Interviewer: The starting design is a nanobody against bS18, a protein of the bacterial small ribosomal subunit.

The target sequence is: MTYRSGKTRKSTQNNAEKKNKEKPMNNCFFCSQNYEEIDYKDVNLLRRFTSGQAKIIDPRYTRTCAKHQRQLANAIKRARFLALLPFVRR

The starting nanobody is: QVQLQESGGGLVQAGGSLRLSCAASGFTITTYHMGWYRQAPGKEREFVAAIIGSSDLFYADSVKGRFTISRDNAKNTVYLQMNSLKPEDTAVYYCAAESQTSPQHSLYWGQGTQVTVSS

Co-folded model of the target and the binder:
Amino acid sequence: MTYRSGKTRKSTQNNAEKKNKEKPMNNCFFCSQNYEEIDYKDVNLLRRFTSGQAKIIDPRYTRTCAKHQRQLANAIKRARFLALLPFVRR
Amino acid sequence: QVQLQESGGGLVQAGGSLRLSCAASGFTITTYHMGWYRQAPGKEREFVAAIIGSSDLFYADSVKGRFTISRDNAKNTVYLQMNSLKPEDTAVYYCAAESQTSPQHSLYWGQGTQVTVSS
Repeated sequence: MTYRSGKTRKSTQNNAEKKNKEKPMNNCFFCSQNYEEIDYKDVNLLRRFTSGQAKIIDPRYTRTCAKHQRQLANAIKRARFLALLPFVRR
Repeated sequence: QVQLQESGGGLVQAGGSLRLSCAASGFTITTYHMGWYRQAPGKEREFVAAIIGSSDLFYADSVKGRFTISRDNAKNTVYLQMNSLKPEDTAVYYCAAESQTSPQHSLYWGQGTQVTVSS
């Protein structure tokens, strides 16, 4: 009764799970929060959009729109220049 | 072509002062983020100070209150005034510049100027 196959969550769900990329078709996080610009000094916010290797996360995964993705990249670039964020690690 | 030329380094006693200059050519410094980094032997290059945009100033904790970054737009030059110098400040100091408008582009560095603080 408790074997709901929940573990198959992580497995390679094929074409039925091709819709896994149908994460909610909601607005970009920054649009939904009414951001007009992204503050490069808000390090905690910027970290949410960088990986464990400090790379900027692909907007397909974060659902960031093109406008806000450009702002995010610029803000992260400034933050790296100020040593508020690390540069990319391997 | 972007070029940065540092000057003003030298040997100074602990407690003394130096002023570093970074003359820029090939671009106008007001359109770039401008800053200073330093690297001591056997250590990683570390951030010292920066001017972001037109007037936002940032300093590493280790130099706050002792170092002041400034610029002279007419001379296209950035300065680092270093007061109350300590032996720990001994390093090669590098001027850094990064265009905010170029999507392809990254940091430009000068060749560095040696600062040596004797105890």

How does it sit on the target?

Designer: It gathers around a target helix carrying Lys77, Arg78, Phe81 and Leu82. The binder's His33, Ala50, Ile52, Ala96, Glu98 and Leu107 all touch target Phe81, and its framework Tyr37 hydrogen-bonds to that residue's backbone. CDR2 also reaches target Tyr40 and Lys41 in a loop, while the CDR3 backbone hydrogen-bonds to target Lys77. Numbering runs sequentially along each chain and follows no antibody scheme. All structures and binding effects here are computed, not measured, and may be mistaken.

Interviewer: The first step changes the binder's glutamate 98 to methionine, in CDR3, where it lies against target Lys77 and Phe81. Does the variant retain less predicted affinity than the start?

Designer: No, it is predicted to hold far more, and it becomes the running best. Met98 keeps both contacts and adds target Phe87. Binder Ile52 also gains target Arg78, and binder His105 gains target Ile76 and Lys77. A flexible nonpolar chain probably suits the two aromatic rings better than a carboxylate, which is costly to shield from water.

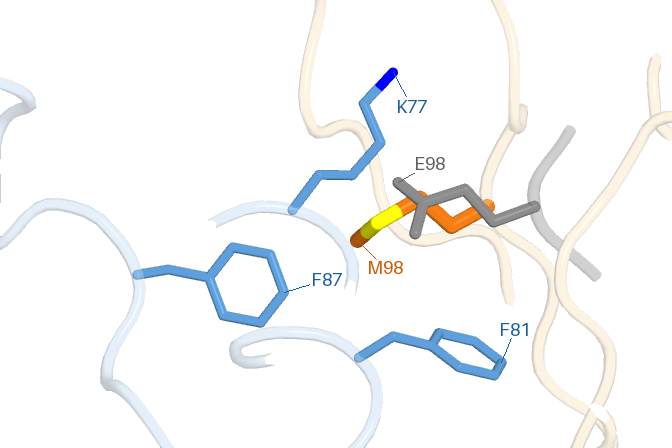
Glutamate 98 to methionine, with the old side chain gray, the new one orange, and target Lys77, Phe81 and Phe87 blue. Only one of the repeated predictions is pictured each time, with dashes for its possible hydrogen bonds; the text follows the consensus of the predictions, so the two can differ.

Interviewer: Next come phenylalanine 58 to glutamine in CDR2 and leucine 107 to isoleucine in CDR3. Phe58 touches target Tyr40, Lys41 and Leu82, and Leu107 touches target Phe81 and Phe87. How does the pair alter the interaction?

Designer: The predicted interaction is enhanced, and both mutations carry forward. Gln58 leaves Lys41, stays against Leu82 and hydrogen-bonds to Tyr40, while Ile107 keeps both rings. Binder His105 gains target Phe87, and binder Gln104 loses a backbone hydrogen bond to target Lys77. The new bond to Tyr40 may help, but neither mutation can take the credit alone.

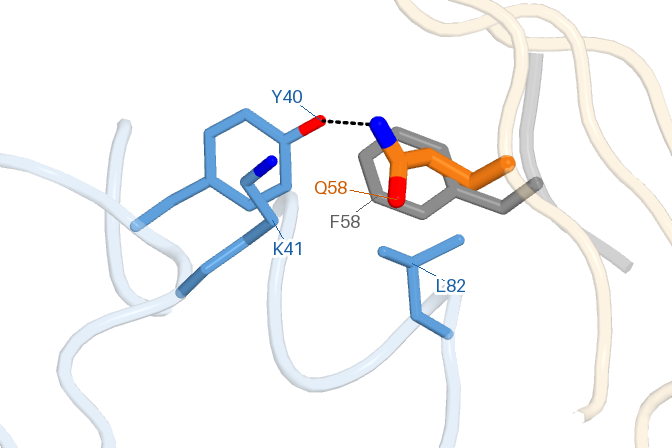
Phenylalanine 58 to glutamine, with target Tyr40, Lys41 and Leu82.

Interviewer: Now take glutamine 58 to arginine, replacing the residue that bonds to target Tyr40 and touches Leu82. Better, worse or a tie?

Designer: Worse, by the prediction, so Gln58 stays. Arginine still touches Leu82, but it loses the hydrogen bond and lies against target Lys41. The missing bond and the two neighboring positive charges are the likely costs.

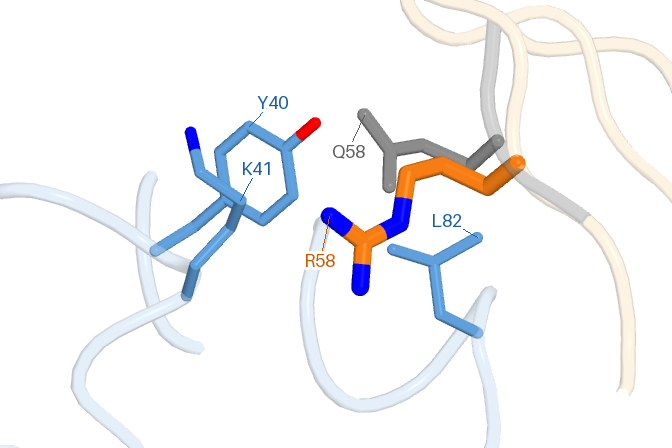
Glutamine 58 to arginine, with target Tyr40, Lys41 and Leu82.

Interviewer: In CDR1, Gly35 only grazes target Phe81. Does changing glycine 35 to valine raise binding?

Designer: It doesn't; it lowers predicted binding sharply, and glycine is kept. Valine presses against Phe81, and the binder adopts a different pose. Having no side chain, glycine probably leaves room for the ring, and filling that room forces the proteins to meet another way.

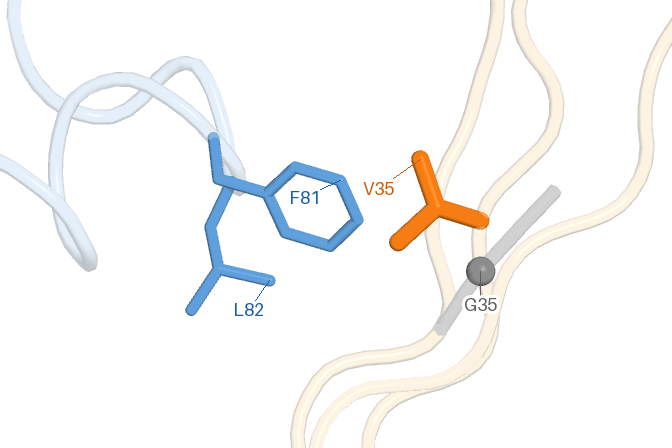
Glycine 35 to valine, with target Phe81 and Leu82.

Interviewer: In CDR3, Pro103 brushes target Lys77. Up, down or flat for proline 103 to tyrosine?

Designer: Flat. Predicted binding is about the same, and the running best keeps proline. Tyrosine makes equally little contact with Lys77, so its large ring seems to find nothing useful to do.

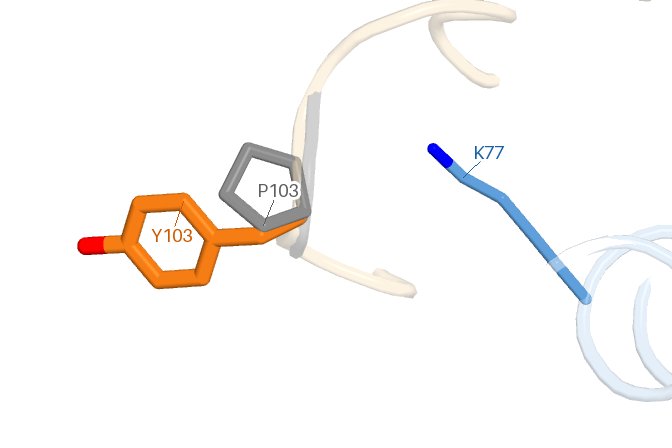
Proline 103 to tyrosine, with target Lys77.

Interviewer: This step pairs glutamine 58 to isoleucine with alanine 97 to phenylalanine. Gln58 bonds to target Tyr40 and touches Leu82, while Ala97 in CDR3 hardly meets target Phe81. Does the variant retain less affinity than the running best?

Designer: Yes, it is predicted to retain less, and neither mutation is kept. Ile58 touches Leu82, but its side chain cannot hydrogen-bond to Tyr40. Phe97 remains at the margin of Phe81. Losing the bond is a plausible cause, as with arginine, though the bulk at 97 could also contribute.

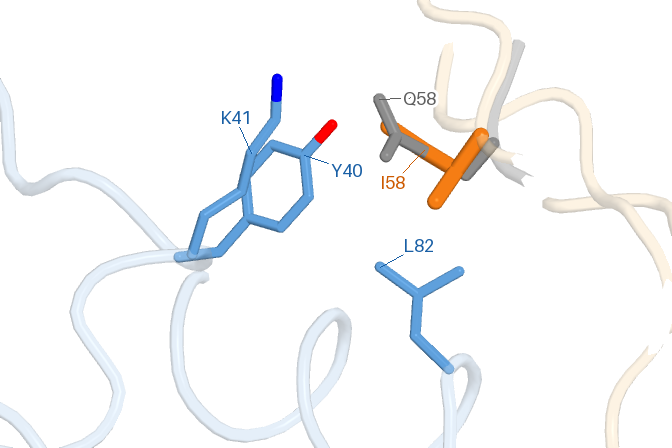
Glutamine 58 to isoleucine, with target Tyr40, Lys41 and Leu82.

Interviewer: Then we have alanine 97 to methionine with methionine 98 to phenylalanine. Ala97 skims target Phe81, whereas Met98 rests against target Lys77, Phe81 and Phe87. What happens to the interaction?

Designer: It is predicted to be greatly diminished, so the running best stands. The variant has no reliable pose, which leaves no new contacts to interpret. A rigid ring may not fit where methionine can bend, but this step cannot separate the two mutations.

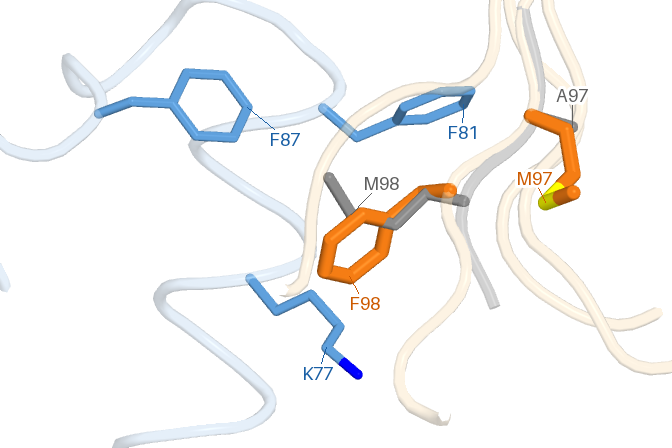
Methionine 98 to phenylalanine and alanine 97 to methionine, laid onto the earlier design's pose, with target Lys77, Phe81 and Phe87.

Interviewer: Alanine 97 to methionine, at the edge of target Phe81, now comes with serine 99 to glutamine. Ser99 makes a backbone hydrogen bond to target Lys77. Is that better, worse or a tie?

Designer: A predicted tie, and neither is carried forward. Met97 scarcely touches Phe81, Gln99 keeps the backbone bond, and binder Gln104 regains its own to Lys77. A backbone bond can survive a change of side chain, which may explain the tolerance at 99. Since Met97 is tolerated here, Phe98 looks the likelier cause of the previous loss.

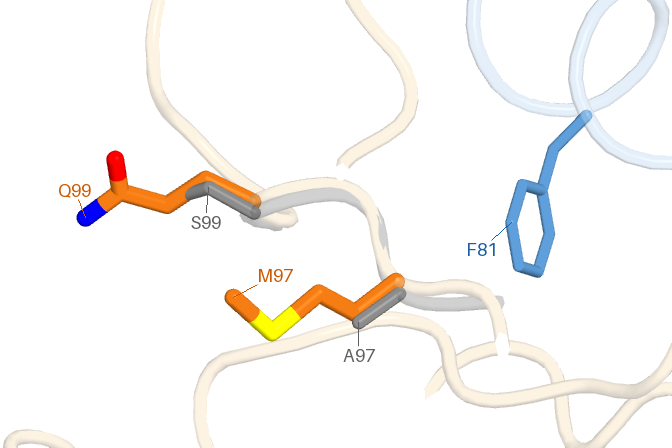
Serine 99 to glutamine and alanine 97 to methionine, with target Phe81.

Interviewer: In the running best, His33 of CDR1 lies against target Phe81. Does histidine 33 to phenylalanine raise binding?

Designer: It does in the prediction, and this becomes the running best. Phe33 touches target Lys77 and Arg78 as well as Phe81, and binder Gln100 gains a backbone hydrogen bond to Lys77. Lysine and arginine have long carbon stems beneath their charges, and the larger, less polar ring probably covers these and Phe81 better.

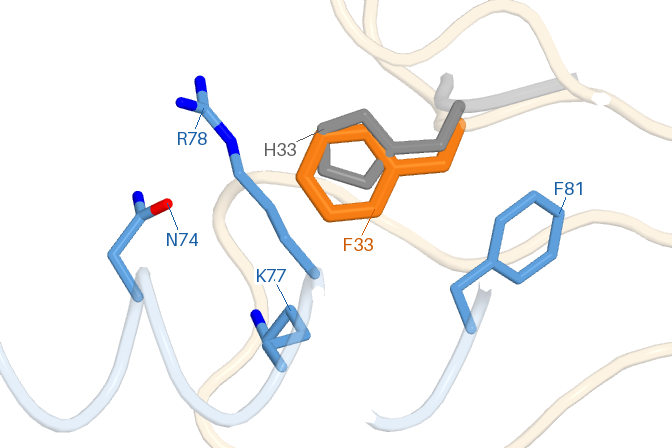
Histidine 33 to phenylalanine, with target Asn74, Lys77, Arg78 and Phe81.

Interviewer: Asp56 in CDR2 hydrogen-bonds to target Tyr40. With aspartate 56 to methionine, is binding up, down or flat?

Designer: Down, by a large predicted margin, so aspartate stays. Methionine lies against Tyr40 without the bond. A carboxylate is a good partner for a tyrosine hydroxyl, and nonpolar contact apparently cannot replace it here.

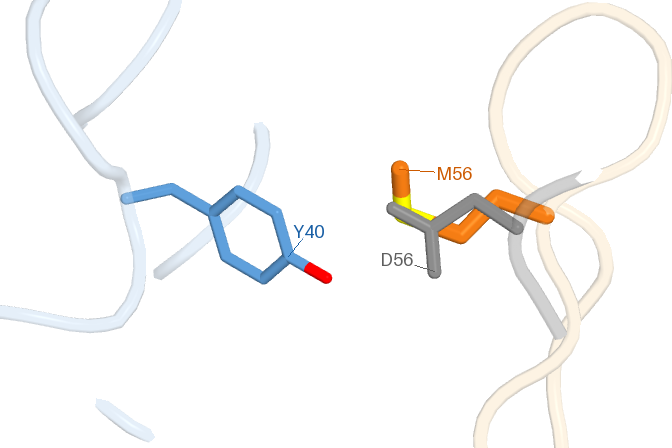
Aspartate 56 to methionine, with target Tyr40.

Interviewer: Also in CDR2, Ile52 touches target Tyr40, Phe81 and Leu82. Does isoleucine 52 to valine leave less affinity than the running best has?

Designer: No, the expected affinity is about the same, and isoleucine remains. Valine loses Tyr40 but keeps Phe81 and Leu82, and it adds contact and a backbone hydrogen bond with target Arg78. Both side chains are branched and nonpolar, and the gains and losses seem to balance.

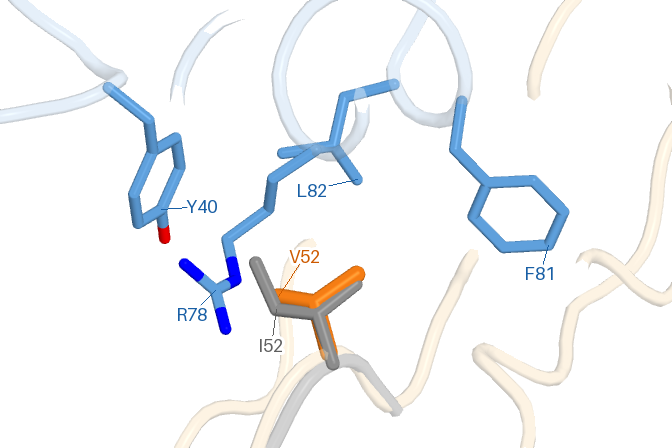
Isoleucine 52 to valine, with target Tyr40, Arg78, Phe81 and Leu82.

Interviewer: Back in CDR3, histidine 105 to glutamate comes with isoleucine 107 to tyrosine. His105 touches target Ile76, Lys77, Arg80 and Phe87 and hydrogen-bonds to Arg80. Ile107 sits against target Phe81 and Phe87. How does the interaction change?

Designer: The modelled interaction is greatly diminished, and both are dropped. Glu105 keeps only a faint contact with Phe87, despite the positive target residues nearby. Tyr107 holds both rings and adds hydrogen bonds to the backbone of Arg80 and Phe81. Losing histidine's contacts may outweigh those bonds, or tyrosine may crowd the site; the pair leaves that open.

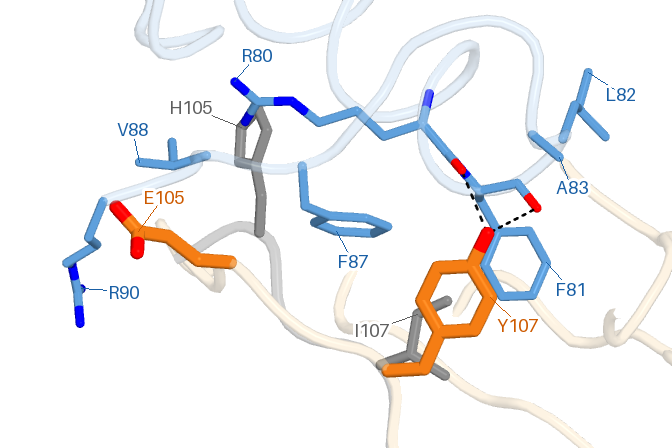
Histidine 105 to glutamate and isoleucine 107 to tyrosine, with target residues including Arg80, Phe81 and Phe87.

Interviewer: Met34 in CDR1 has only a glancing contact with target Phe81. Does methionine 34 to phenylalanine raise binding?

Designer: It doesn't; predicted binding falls, and methionine stays. Phe34 is just as marginal to Phe81, while binder His105 loses its packing against target Arg80. This position usually points into a nanobody's core, so the ring may disturb the binding loops indirectly.

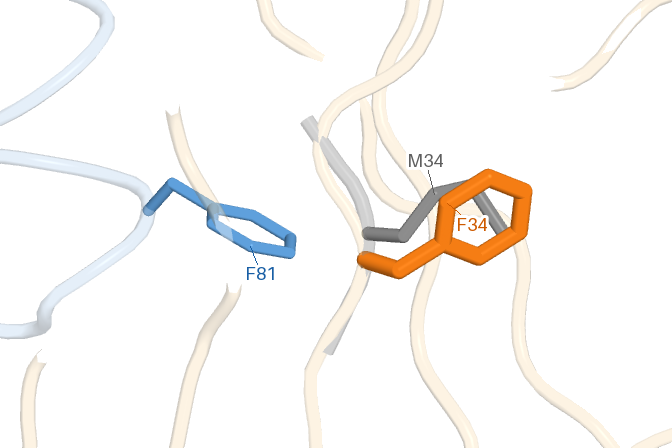
Methionine 34 to phenylalanine, with target Phe81.

Interviewer: Next is histidine 105 to tyrosine, replacing the residue that bonds to target Arg80 and also touches Ile76, Lys77 and Phe87. Would you tag it better, worse or a tie?

Designer: Worse, as computed, and histidine is kept. Tyrosine reaches target Ile56 and still touches Lys77 and Arg80, but it gives up Ile76, Phe87 and the hydrogen bond. Binder Gln100 also loses its backbone bond to Lys77. The longer side chain probably cannot settle where histidine does.

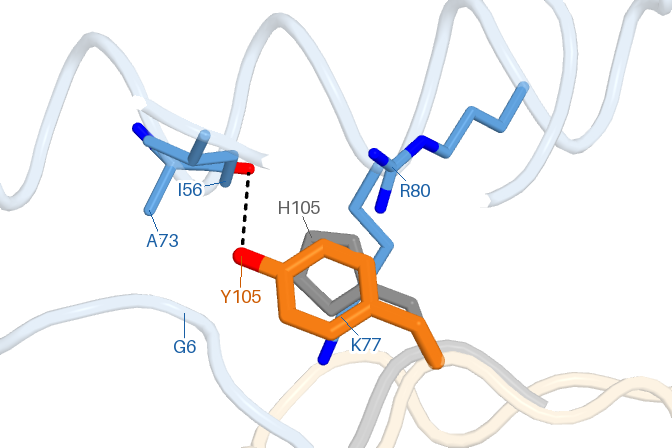
Histidine 105 to tyrosine, with the old binder laid onto the new pose and target residues including Ile56, Lys77 and Arg80.

Interviewer: Starting from the same histidine and its contacts, is histidine 105 to threonine up, down or flat?

Designer: Down in predicted binding, so the running best is unchanged. Threonine only grazes target Arg80 and Phe87, and binder Gln100 again loses its bond to target Lys77. It seems too short for the site. Taken with tyrosine, this suggests that histidine offers a suitable size along with a well-placed hydrogen bond.

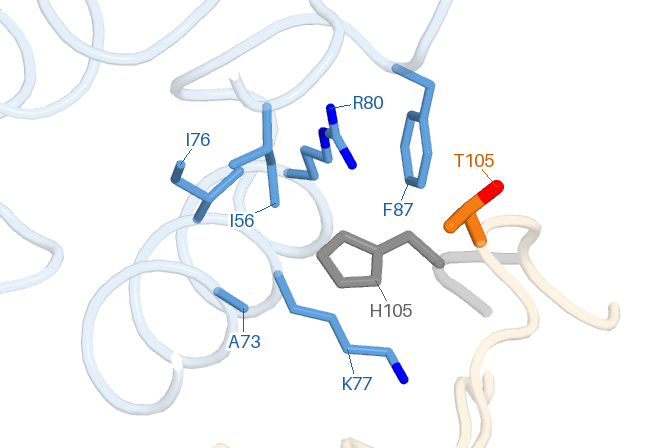
Histidine 105 to threonine, with target residues including Ile76, Lys77, Arg80 and Phe87.

Interviewer: Consider isoleucine 52 to tryptophan, where the isoleucine meets target Tyr40, Phe81 and Leu82. Does that variant retain less affinity?

Designer: Yes, it is predicted to retain far less, and it is set aside. Tryptophan touches Tyr40 and Leu82 and hydrogen-bonds to Tyr40, but it loses Phe81 and the pose shifts. Binder Asp56 and Gln58 both lose their bonds to Tyr40. Binder Phe33 trades target Lys77 for Leu82, and binder Phe47 gains target Ala83. A space that accepts isoleucine or valine is probably too small for tryptophan.

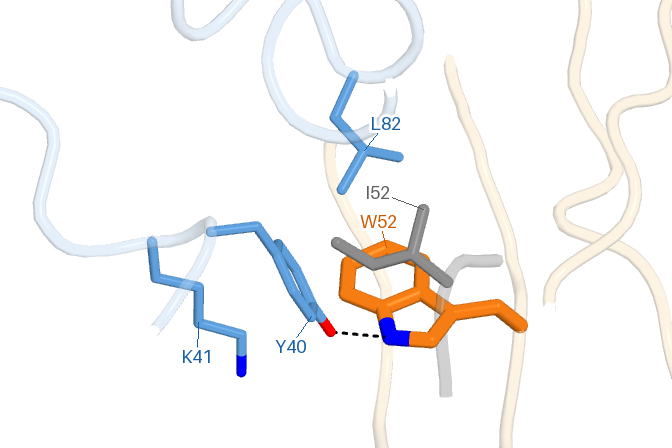
Isoleucine 52 to tryptophan, with the old binder laid onto the new pose and target Tyr40, Lys41 and Leu82.

Interviewer: How does methionine 34 to aspartate alter the interaction, given that the methionine only brushes target Phe81?

Designer: The predicted interaction is greatly diminished, and Met34 stays. No dependable pose emerges, so contacts cannot explain the loss. If this side chain faces inward, a buried charge could unsettle the fold that supports CDR1.

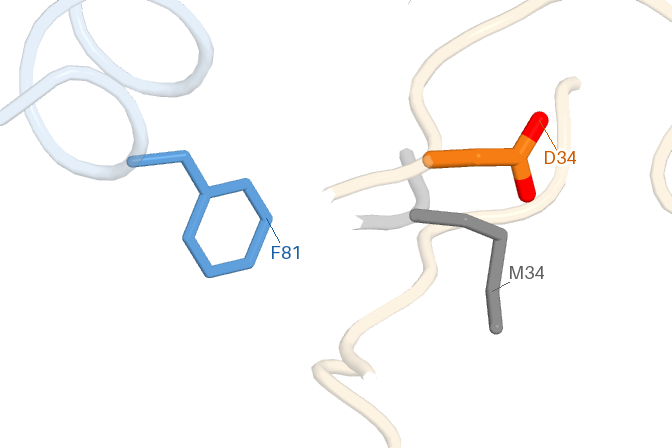
Methionine 34 to aspartate, with target Phe81.

Interviewer: Which design comes out best overall?

Designer: The one combining histidine 33 to phenylalanine, phenylalanine 58 to glutamine, glutamate 98 to methionine and leucine 107 to isoleucine. It is predicted to bind far better than the start, and its interface is modelled with confidence.

Its sequence is: QVQLQESGGGLVQAGGSLRLSCAASGFTITTYFMGWYRQAPGKEREFVAAIIGSSDLQYADSVKGRFTISRDNAKNTVYLQMNSLKPEDTAVYYCAAMSQTSPQHSIYWGQGTQVTVSS

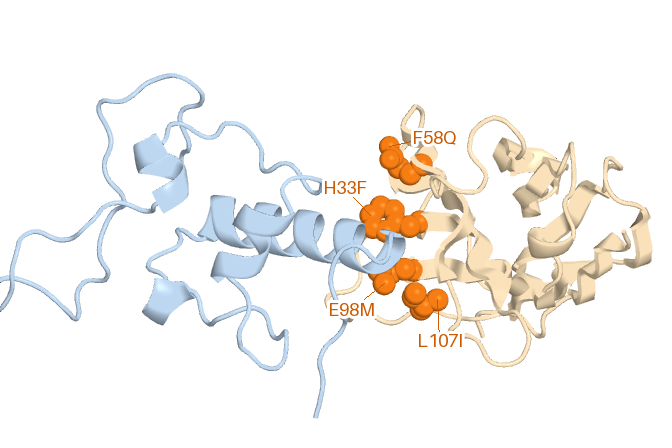
The whole final complex, with the target pale blue, the binder pale orange and the side chains that differ from the start as orange spheres.

Interviewer: So what does this target want from a binder?

Designer: The predictions favor a close-fitting nonpolar surface around target Phe81, Leu82 and Phe87. On the binder, that means flexible methionine at 98, phenylalanine at 33 and a modest branched side chain at 52, with Gly35 leaving room. Phe47, Ala50, Ala96 and Ile107 complete that surface, though Ile107's own contribution is not isolated.

Around it, they favor specific polar partners: binder Asp56 and Gln58 for target Tyr40, and binder His105 for target Arg80. Binder Tyr37 bonds to the backbone of target Phe81, and the CDR3 backbone at 99, 100 and 102 holds target Lys77. The side chains at binder 99 and 103 appear more forgiving.

They disfavor added bulk at binder 35, a large ring at 52 and probably at 98, and a positive charge at 58 beside target Lys41. They also disfavor trading the hydrogen bonds at 56 or 105 for packing alone, and putting a ring or a charge in place of Met34, even though it hardly touches the target.